The target is the acyl carrier protein of Corynebacterium.

Target sequence: MLLLMTSIDSPDSGIERRTADLKTLAGILQDTTGVDASEITPDTNLVEDLHISSLSLIETTVRAEEALGVQLEDEHVLSFNTVGDFLDYVDGLRVLSAREKTGAQ

Starting minibinder: QPSSFSDYFVRHYEAFSAVLRMFRELKPDVIRETVERFKERFDPEFEELSLEEAKRVIEELIEEVLRER

Predicted structure:
């Protein structure tokens, strides 16, 4: 009934969600590019740092859609320079989904 | 403004889109195997295929992988 108020972890769901998304995406990128997930940060450049090929980018996109529960538009994916751009796009999609569900203005 | 992907994707965007749609209908292990077989057959140093040719090769590889499962 008021057990919600006993939660001492008042987590900021947006920050924790982005951190979890980064871990997920970094694991996928480790599989598709060979770069250790621990070295992948939002500042990491997809082409210049990871040297991702177009096929590996397509694979990464599909795996990210399934793992993150989003649908990524290919036009936006092609515009990304960094891992952070990827995360920002996912954040935007999640905000839109939450807005529809709660009836936000 | 420079896009790191622009030269391949601008020229062959239709093929990129088509392969993305193909992969969306596949399980991750099928996708992974398809990409690995493509890399085995088309060494980066001898990468002579256009993106259009790669699309056809990818279709054949997908069929090959699916037959083995």
């Amino acid at each position: 009934m008021l057990l919600l108020m006993t939660s001492i972890d008042s987590p900021d769901s947006g920050i924790e969600r982005r951190t979890a998304d980064l871990k997920t995406l970094a694991g996928i990128l480790q599989d598709t590019t060979g770069v250790d997930a621990s070295e992948i940060t939002p500042d990491t450049n997809l082409v210049e740092d990871l040297h991702i090929s177009s096929l590996s980018l397509i694979e990464t996109t599909v795996r990210a859609e399934e793992a993150l529960g989003v649908q990524l538009e290919d036009e936006h994916v092609l515009s990304f320079n960094t891992v952070g751009d990827f995360l920002d796009y996912v954040d935007g999609l999640r905000v839109l989904s939450a807005r529809e569900k709660t009836g936000a203005q | 403004q420079p896009s790191s992907f622009s030269d391949y994707f601008v020229r062959h965007y239709e093929a990129f889109s088509a392969v993305l749609r193909m992969f969306r209908e596949l399980k991750p292990d099928v996708i992974r195997e398809t990409v690995e077989r493509f890399k085995e057959r088309f060494d980066p140093e001898f990468e002579e295929l256009s993106l259009e040719e790669a699309k056809r090769v990818i279709e054949e590889l997908i069929e090959e992988v699916l037959r083995e499962r």

Every structure and binding outcome here is a computed prediction, not an experimental measurement.

## Positions 19 and 28

What do Val19→Ile in the binder's first helix and Pro28→Phe in its second do? Predicted binding is essentially unchanged. Ile19 adds target Leu55 to its contact with target Ile58, and Phe28 lies against target Arg63 and Glu66. The extra packing brings no clear gain, so the starting design remains the current lead.

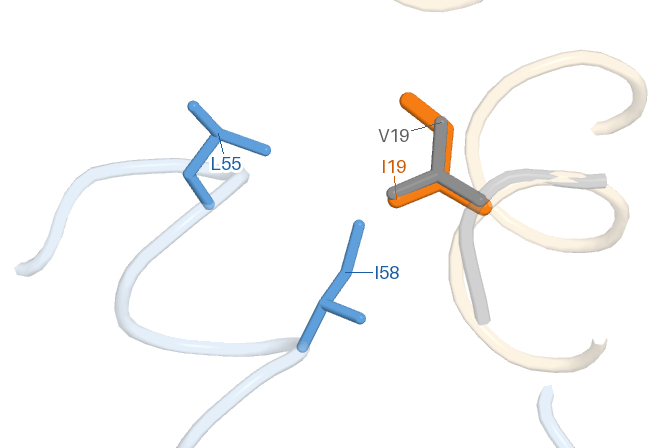
Val19→Ile beside target Leu55 and Ile58, with the old side chain gray, the new one orange and target residues blue. Only one of the repeated predictions is pictured each time, with dashes for its possible hydrogen bonds; the text follows the consensus of the predictions, so the two can differ.

## Positions 35 and 38

How does the second helix take Val35→Lys and Phe38→Val? The modelled interaction gets weaker. Lys35 bonds to target Ser56 and Glu59, but binder Lys39 and Arg32 lose their respective bonds to those residues, so it may merely displace its neighbours. Val38 still touches target Leu55, with a smaller side chain.

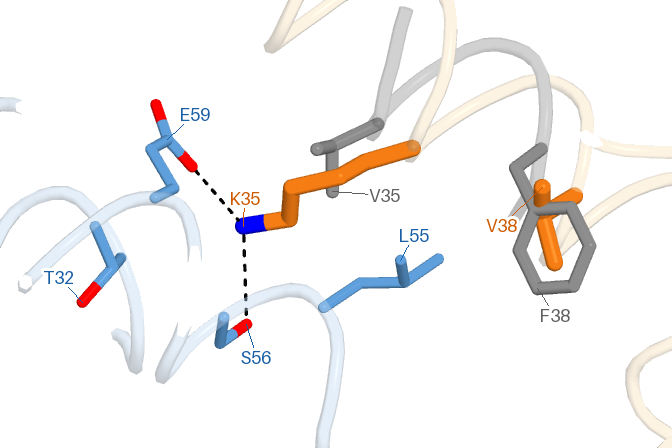
Val35→Lys and Phe38→Val with target Leu55, Ser56 and Glu59.

## Positions 9 and 16

What follows from Phe9→Ile in the N-terminal loop and Phe16→Leu in the first helix? Predicted binding is reduced. Ile9 loses the ring's contacts with target Ser54, Leu57 and Leu78, while Leu16 gives up target Leu57 and Asp74. Smaller side chains probably cover this largely hydrophobic surface less well.

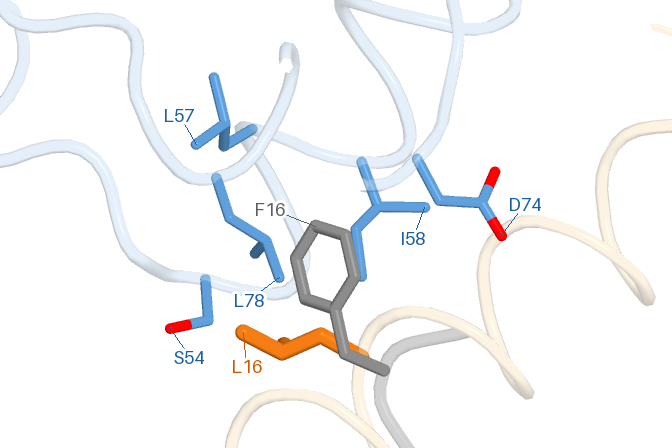
Phe16→Leu with target Ser54, Leu57, Ile58, Asp74 and Leu78.

## Positions 13 and 28

What about Tyr13→Lys in the first helix, with Pro28→Leu? The modelled interaction gets stronger, and this variant becomes the current lead. Lys13 keeps contact with target Leu78 but loses tyrosine's hydrogen bond to target Asp74. Leu28 rests against target Arg63, whereas proline only grazed target Glu66. That packing may help, as may a positive charge near an acidic surface, but the two cannot be separated.

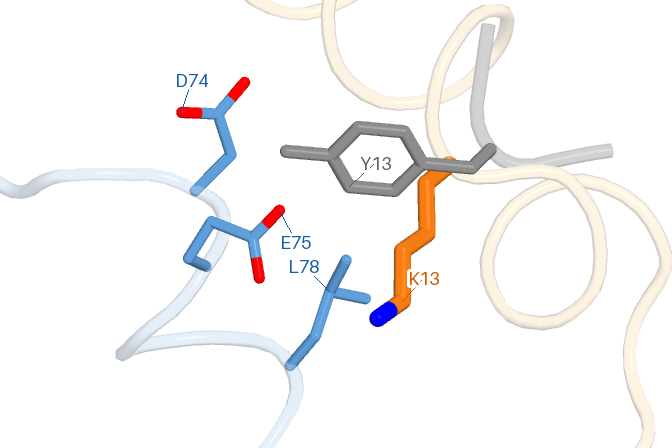
Tyr13→Lys with target Asp74, Glu75 and Leu78.

## Positions 1 and 35

How does Gln1→Asn at the N-terminus fare alongside Val35→Tyr? Predicted binding is sharply reduced. Position 1 has no stable contact either way, and Tyr35 touches target Leu55 as valine did. Binder Phe5, however, loses target Leu46, Val47 and Leu57. The bulky tyrosine may disturb how the binder sits, though the local contacts do not explain this.

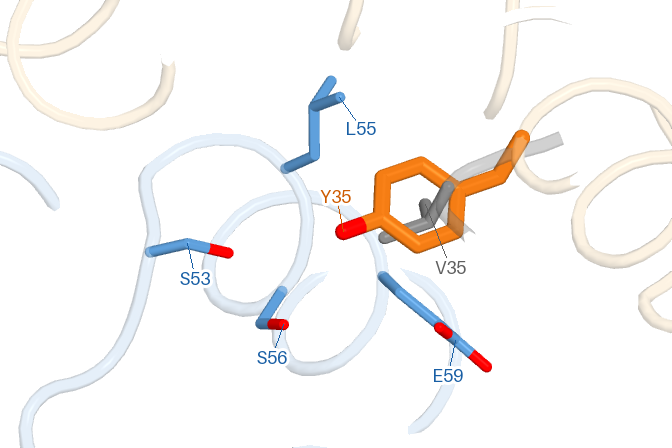
Val35→Tyr with target Ser53, Leu55, Ser56 and Glu59.

## Positions 24 and 38

What happens with Arg24→Leu in the first helix, plus Phe38→Val? The modelled interaction gets far weaker, and the binder can no longer be placed reliably. Arg24 forms a salt bridge with target Glu65 and a hydrogen bond to the backbone of target Leu72, neither possible for a leucine side chain. Phe38→Val did less harm in an earlier pairing, which casts suspicion on losing the arginine.

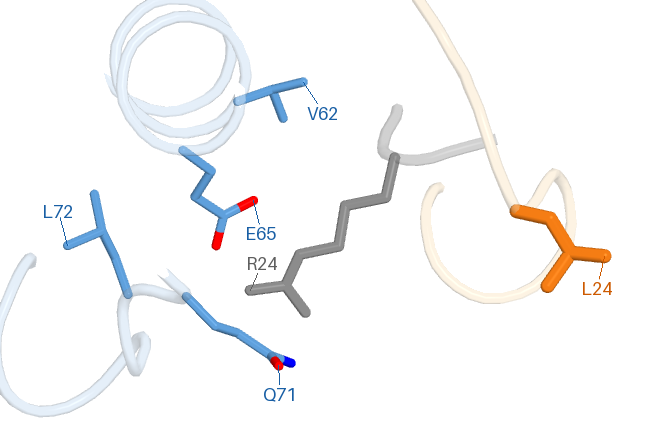
Arg24→Leu, overlaid on the earlier pose, with target Glu65 and Leu72.

## Positions 1 and 13

Do Gln1→Pro and Lys13→Arg make a difference? Predicted binding stays about the same, and the current lead stands. Pro1 makes no lasting contact. Arg13 keeps target Leu78 and adds salt bridges to target Asp74 and Glu75, perhaps offset by the cost of stripping water from charged groups.

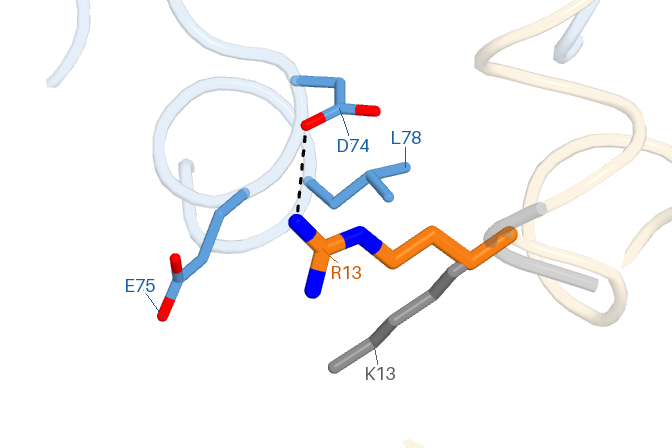
Lys13→Arg with target Asp74, Glu75 and Leu78.

## Positions 17 and 28

Where do Ser17→Tyr in the first helix and Leu28→Asn take the design? The modelled interaction gets weaker. Position 17 trades a hydrogen bond to target Asp74 for packing against it, Glu75 and Leu78. Position 28 makes the opposite trade, leaving target Arg63 to bond with target Glu66. Either could be responsible, and the binder's N-terminal loop also loses contacts.

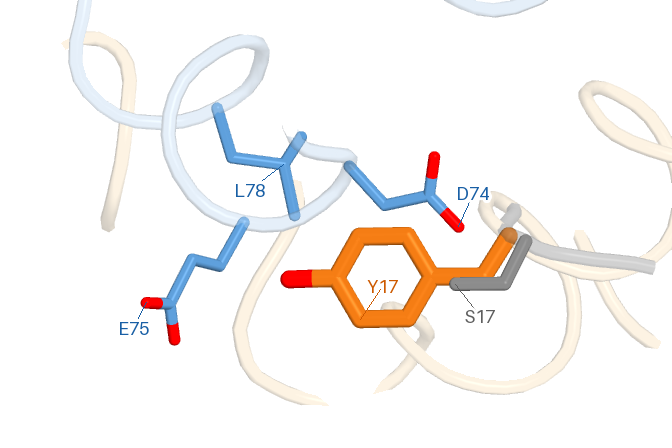
Ser17→Tyr with target Asp74, Glu75 and Leu78.

## Positions 3 and 16

What comes of Ser3→Asp in the loop and Phe16→Ile? Predicted binding is greatly reduced, and the binder shifts. Asp3 loses serine's faint contact with target Asn81. Ile16, like leucine before it, misses target Leu57 and Asp74, suggesting that the ring's reach matters.

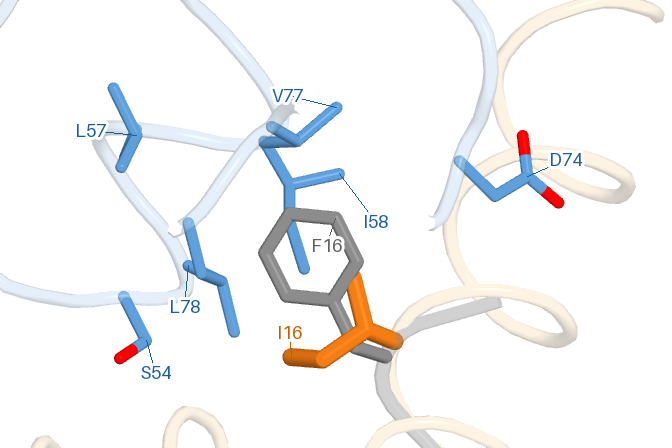
Phe16→Ile with target Ser54, Leu57, Ile58, Asp74 and Leu78.

## Positions 9 and 31

How does the binder respond to Phe9→Met and, in the second helix, Ile31→Phe? The modelled interaction becomes much weaker, with an altered pose. Phe31 reaches beyond target Glu59 to Val62 and Arg63, but Met9 loses target Leu55, and neighbouring loop contacts go too. Added bulk at one end may pry the other loose, or methionine may simply replace the ring poorly.

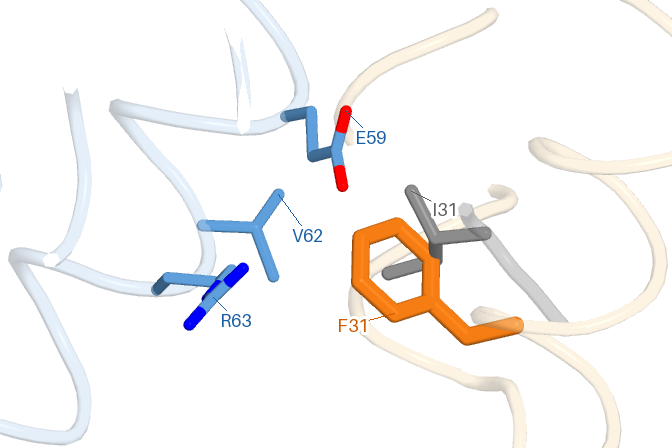
Ile31→Phe with target Glu59, Val62 and Arg63.

## Positions 1 and 16

And Gln1→Arg with Phe16→Pro? Predicted binding is heavily reduced. Arg1 finds no steady partner, while Pro16 keeps only target Leu78, losing Leu57, Ile58 and Asp74. Proline also lacks the backbone hydrogen-bond donor a helix uses, so it may distort the first helix.

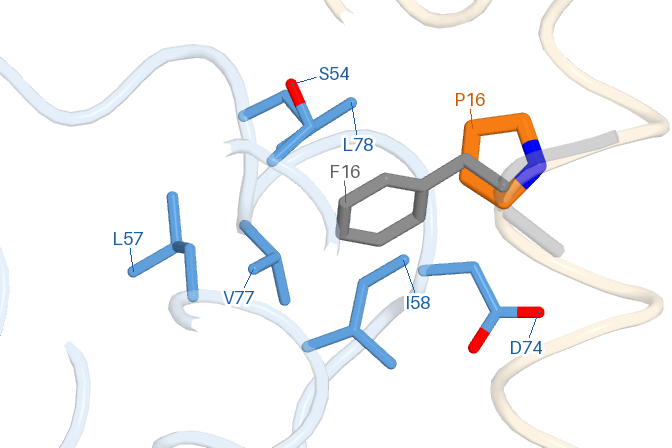
Phe16→Pro with target Leu57, Ile58, Asp74 and Leu78.

## Positions 31 and 32

What is the effect of Ile31→Val and Arg32→His in the second helix? Predicted binding is improved, making this variant the current lead. Val31 still touches target Glu59. His32 packs against and hydrogen-bonds to that glutamate, replacing arginine's salt bridge to it and bond to the backbone of target Asp31. Arg32 also sat near the like-charged target Arg63, so relieved repulsion may contribute, though neither mutation is tested alone.

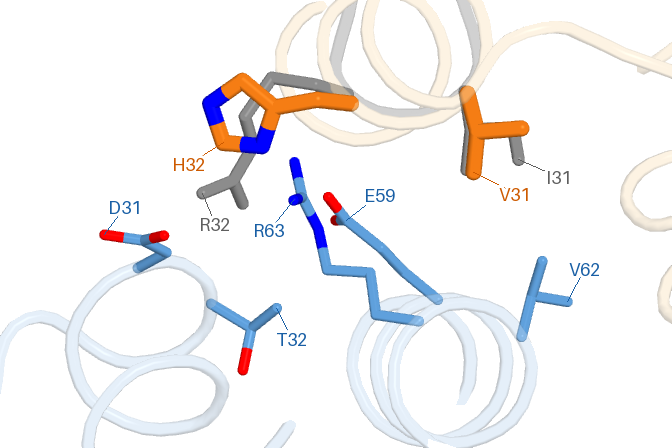
Arg32→His and Ile31→Val with target Asp31, Glu59, Val62 and Arg63.

## Positions 5 and 32

How do Phe5→Trp in the loop and His32→Asn compare? The modelled interaction gets far weaker. Trp5 touches the same target residues, Leu46, Val47 and Leu57, while Asn32 keeps the hydrogen bond to target Glu59 but not the packing. These modest changes hardly explain the drop, although tryptophan may fit less comfortably.

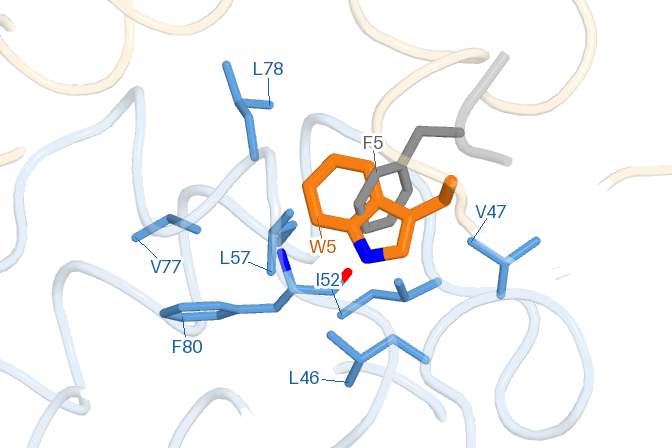
Phe5→Trp with target Leu46, Val47 and Leu57.

## Positions 2 and 28

What results from Pro2→Thr in the loop and Leu28→Lys? Predicted binding is reduced. Position 2 has no steady contact before or after. Lys28 only brushes target Arg63 and Glu66, where leucine sat snugly, and its charge may be unwelcome beside the arginine.

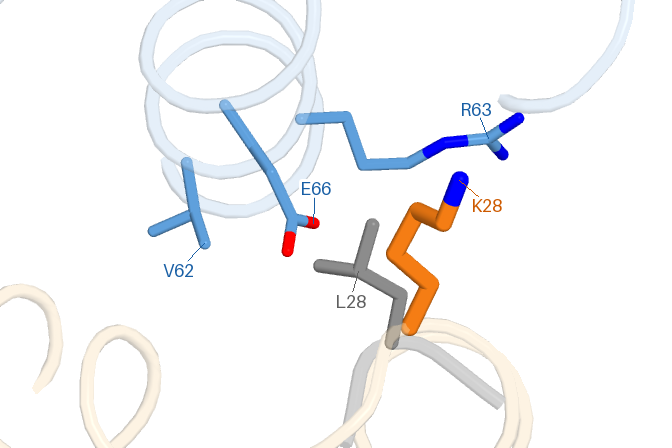
Leu28→Lys with target Val62, Arg63 and Glu66.

## Positions 20 and 23

How does the first helix fare with Leu20→Met and Phe23→Met? The modelled interaction gets weaker. Met20 extends from target Ile58 and Thr61 to Val62 and Asp74, but Met23 loses target Leu55, as does the binder's own Ile58. Flexible methionines may hold this hydrophobic ridge less firmly.

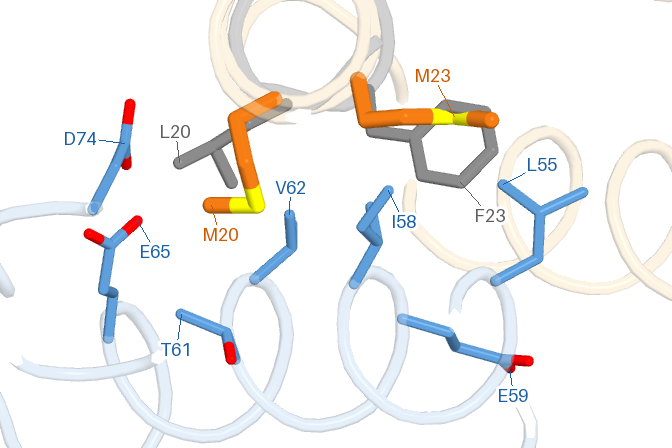
Leu20→Met and Phe23→Met with target Leu55, Ile58, Thr61, Val62 and Asp74.

## Positions 9 and 39

What do Phe9→Leu and the second-helix mutation Lys39→Leu bring? A large reduction in predicted binding. Position 39 only skims target Ser53 and Ser56 either way. Leu9 leaves target Leu55 and Ile58 for Leu78, while binder Asp7 loses target Ser54 and binder Phe5 loses target Leu57, suggesting a loosened loop.

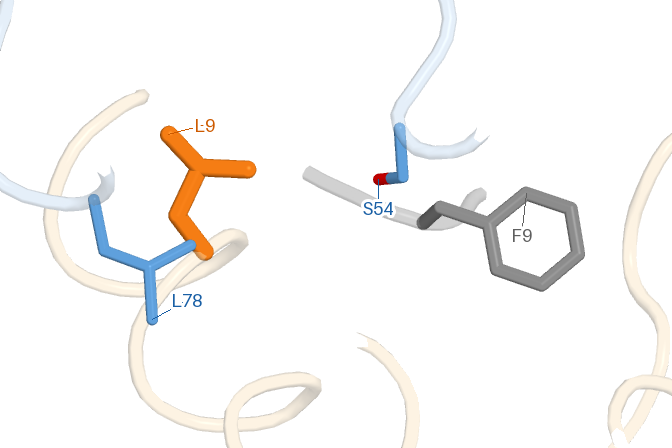
Phe9→Leu, with the old binder overlaid on the new pose, beside target Ser54 and Leu78.

## Positions 9 and 32

What if Phe9→Leu comes with His32→Phe instead? The modelled interaction again gets much weaker. Phe32 cannot make histidine's hydrogen bond and merely grazes target Glu59. Leu9 hardly reaches target Leu78, and the same loop contacts disappear, pointing to the shared mutation as part of the cause.

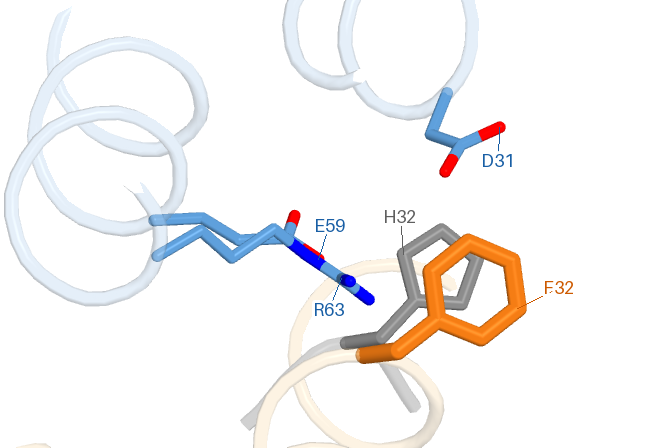
His32→Phe with target Asp31, Glu59 and Arg63.

## Positions 7 and 9

How does Phe9→Leu do beside its loop neighbour Asp7→Ser? Predicted binding is reduced. Ser7 loses aspartate's packing and hydrogen bond to the backbone of target Ser54. Leu9 touches that serine instead of target Leu55 and Ile58. Every replacement of Phe9 accompanies a decline, though always alongside another mutation.

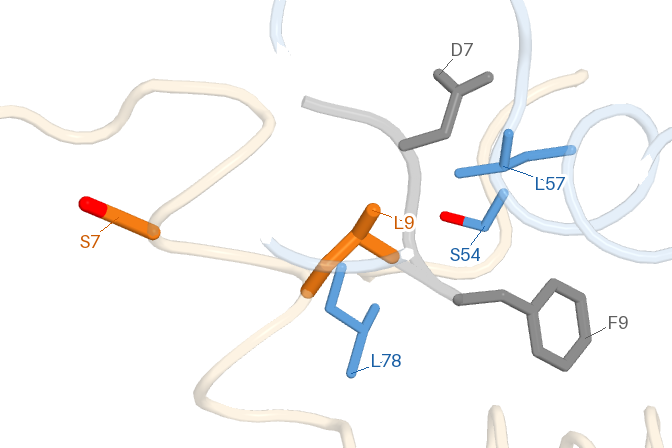
Phe9→Leu and Asp7→Ser, with the old binder overlaid on the new pose, beside target Ser54, Leu57 and Leu78.

## What the predictions favor

Which design comes out best? The one carrying Tyr13→Lys, Pro28→Leu, Ile31→Val and Arg32→His, whose interface is confidently modelled and whose predicted binding is greatly improved over the start.

Final sequence: QPSSFSDYFVRHKEAFSAVLRMFRELKLDVVHETVERFKERFDPEFEELSLEEAKRVIEELIEEVLRER

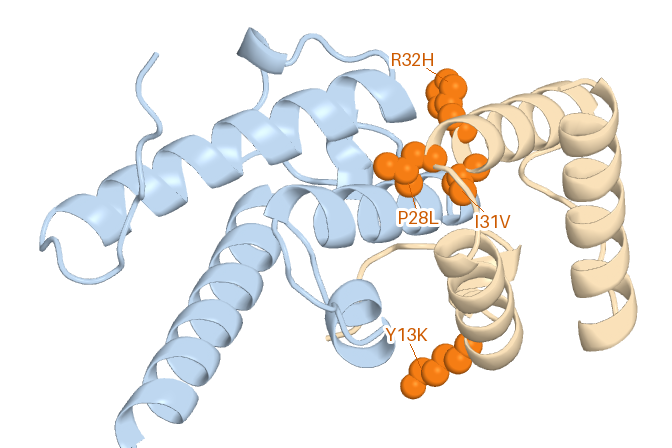
The final complex, with the target pale blue, the binder pale orange and side chains that differ from the start as orange spheres.

What does this target want? With mutations always paired, individual preferences are inferences. The predictions favor phenylalanine at binder positions 5, 9 and 16, covering target Leu46, Val47, Leu55, Leu57, Ile58 and Leu78. Binder Leu20, Phe23, Val35 and Phe38 extend that hydrophobic cover around target Leu55 and Ile58.

At the edges, they favor specific polar partners: binder Asp7 for target Ser54, Ser17 for target Asp74, Arg24 for target Glu65 and the Leu72 backbone, and His32 for target Glu59. Binder position 13 accepts lysine or arginine, and position 28 suits a hydrophobic side chain such as leucine.

They argue against shrinking the phenylalanines, putting proline within the first helix, adding bulky rings at binder positions 31 or 35, and placing positive charge beside target Arg63. Extra contacts alone do not ensure stronger predicted binding, especially when the N-terminal loop loses its hold.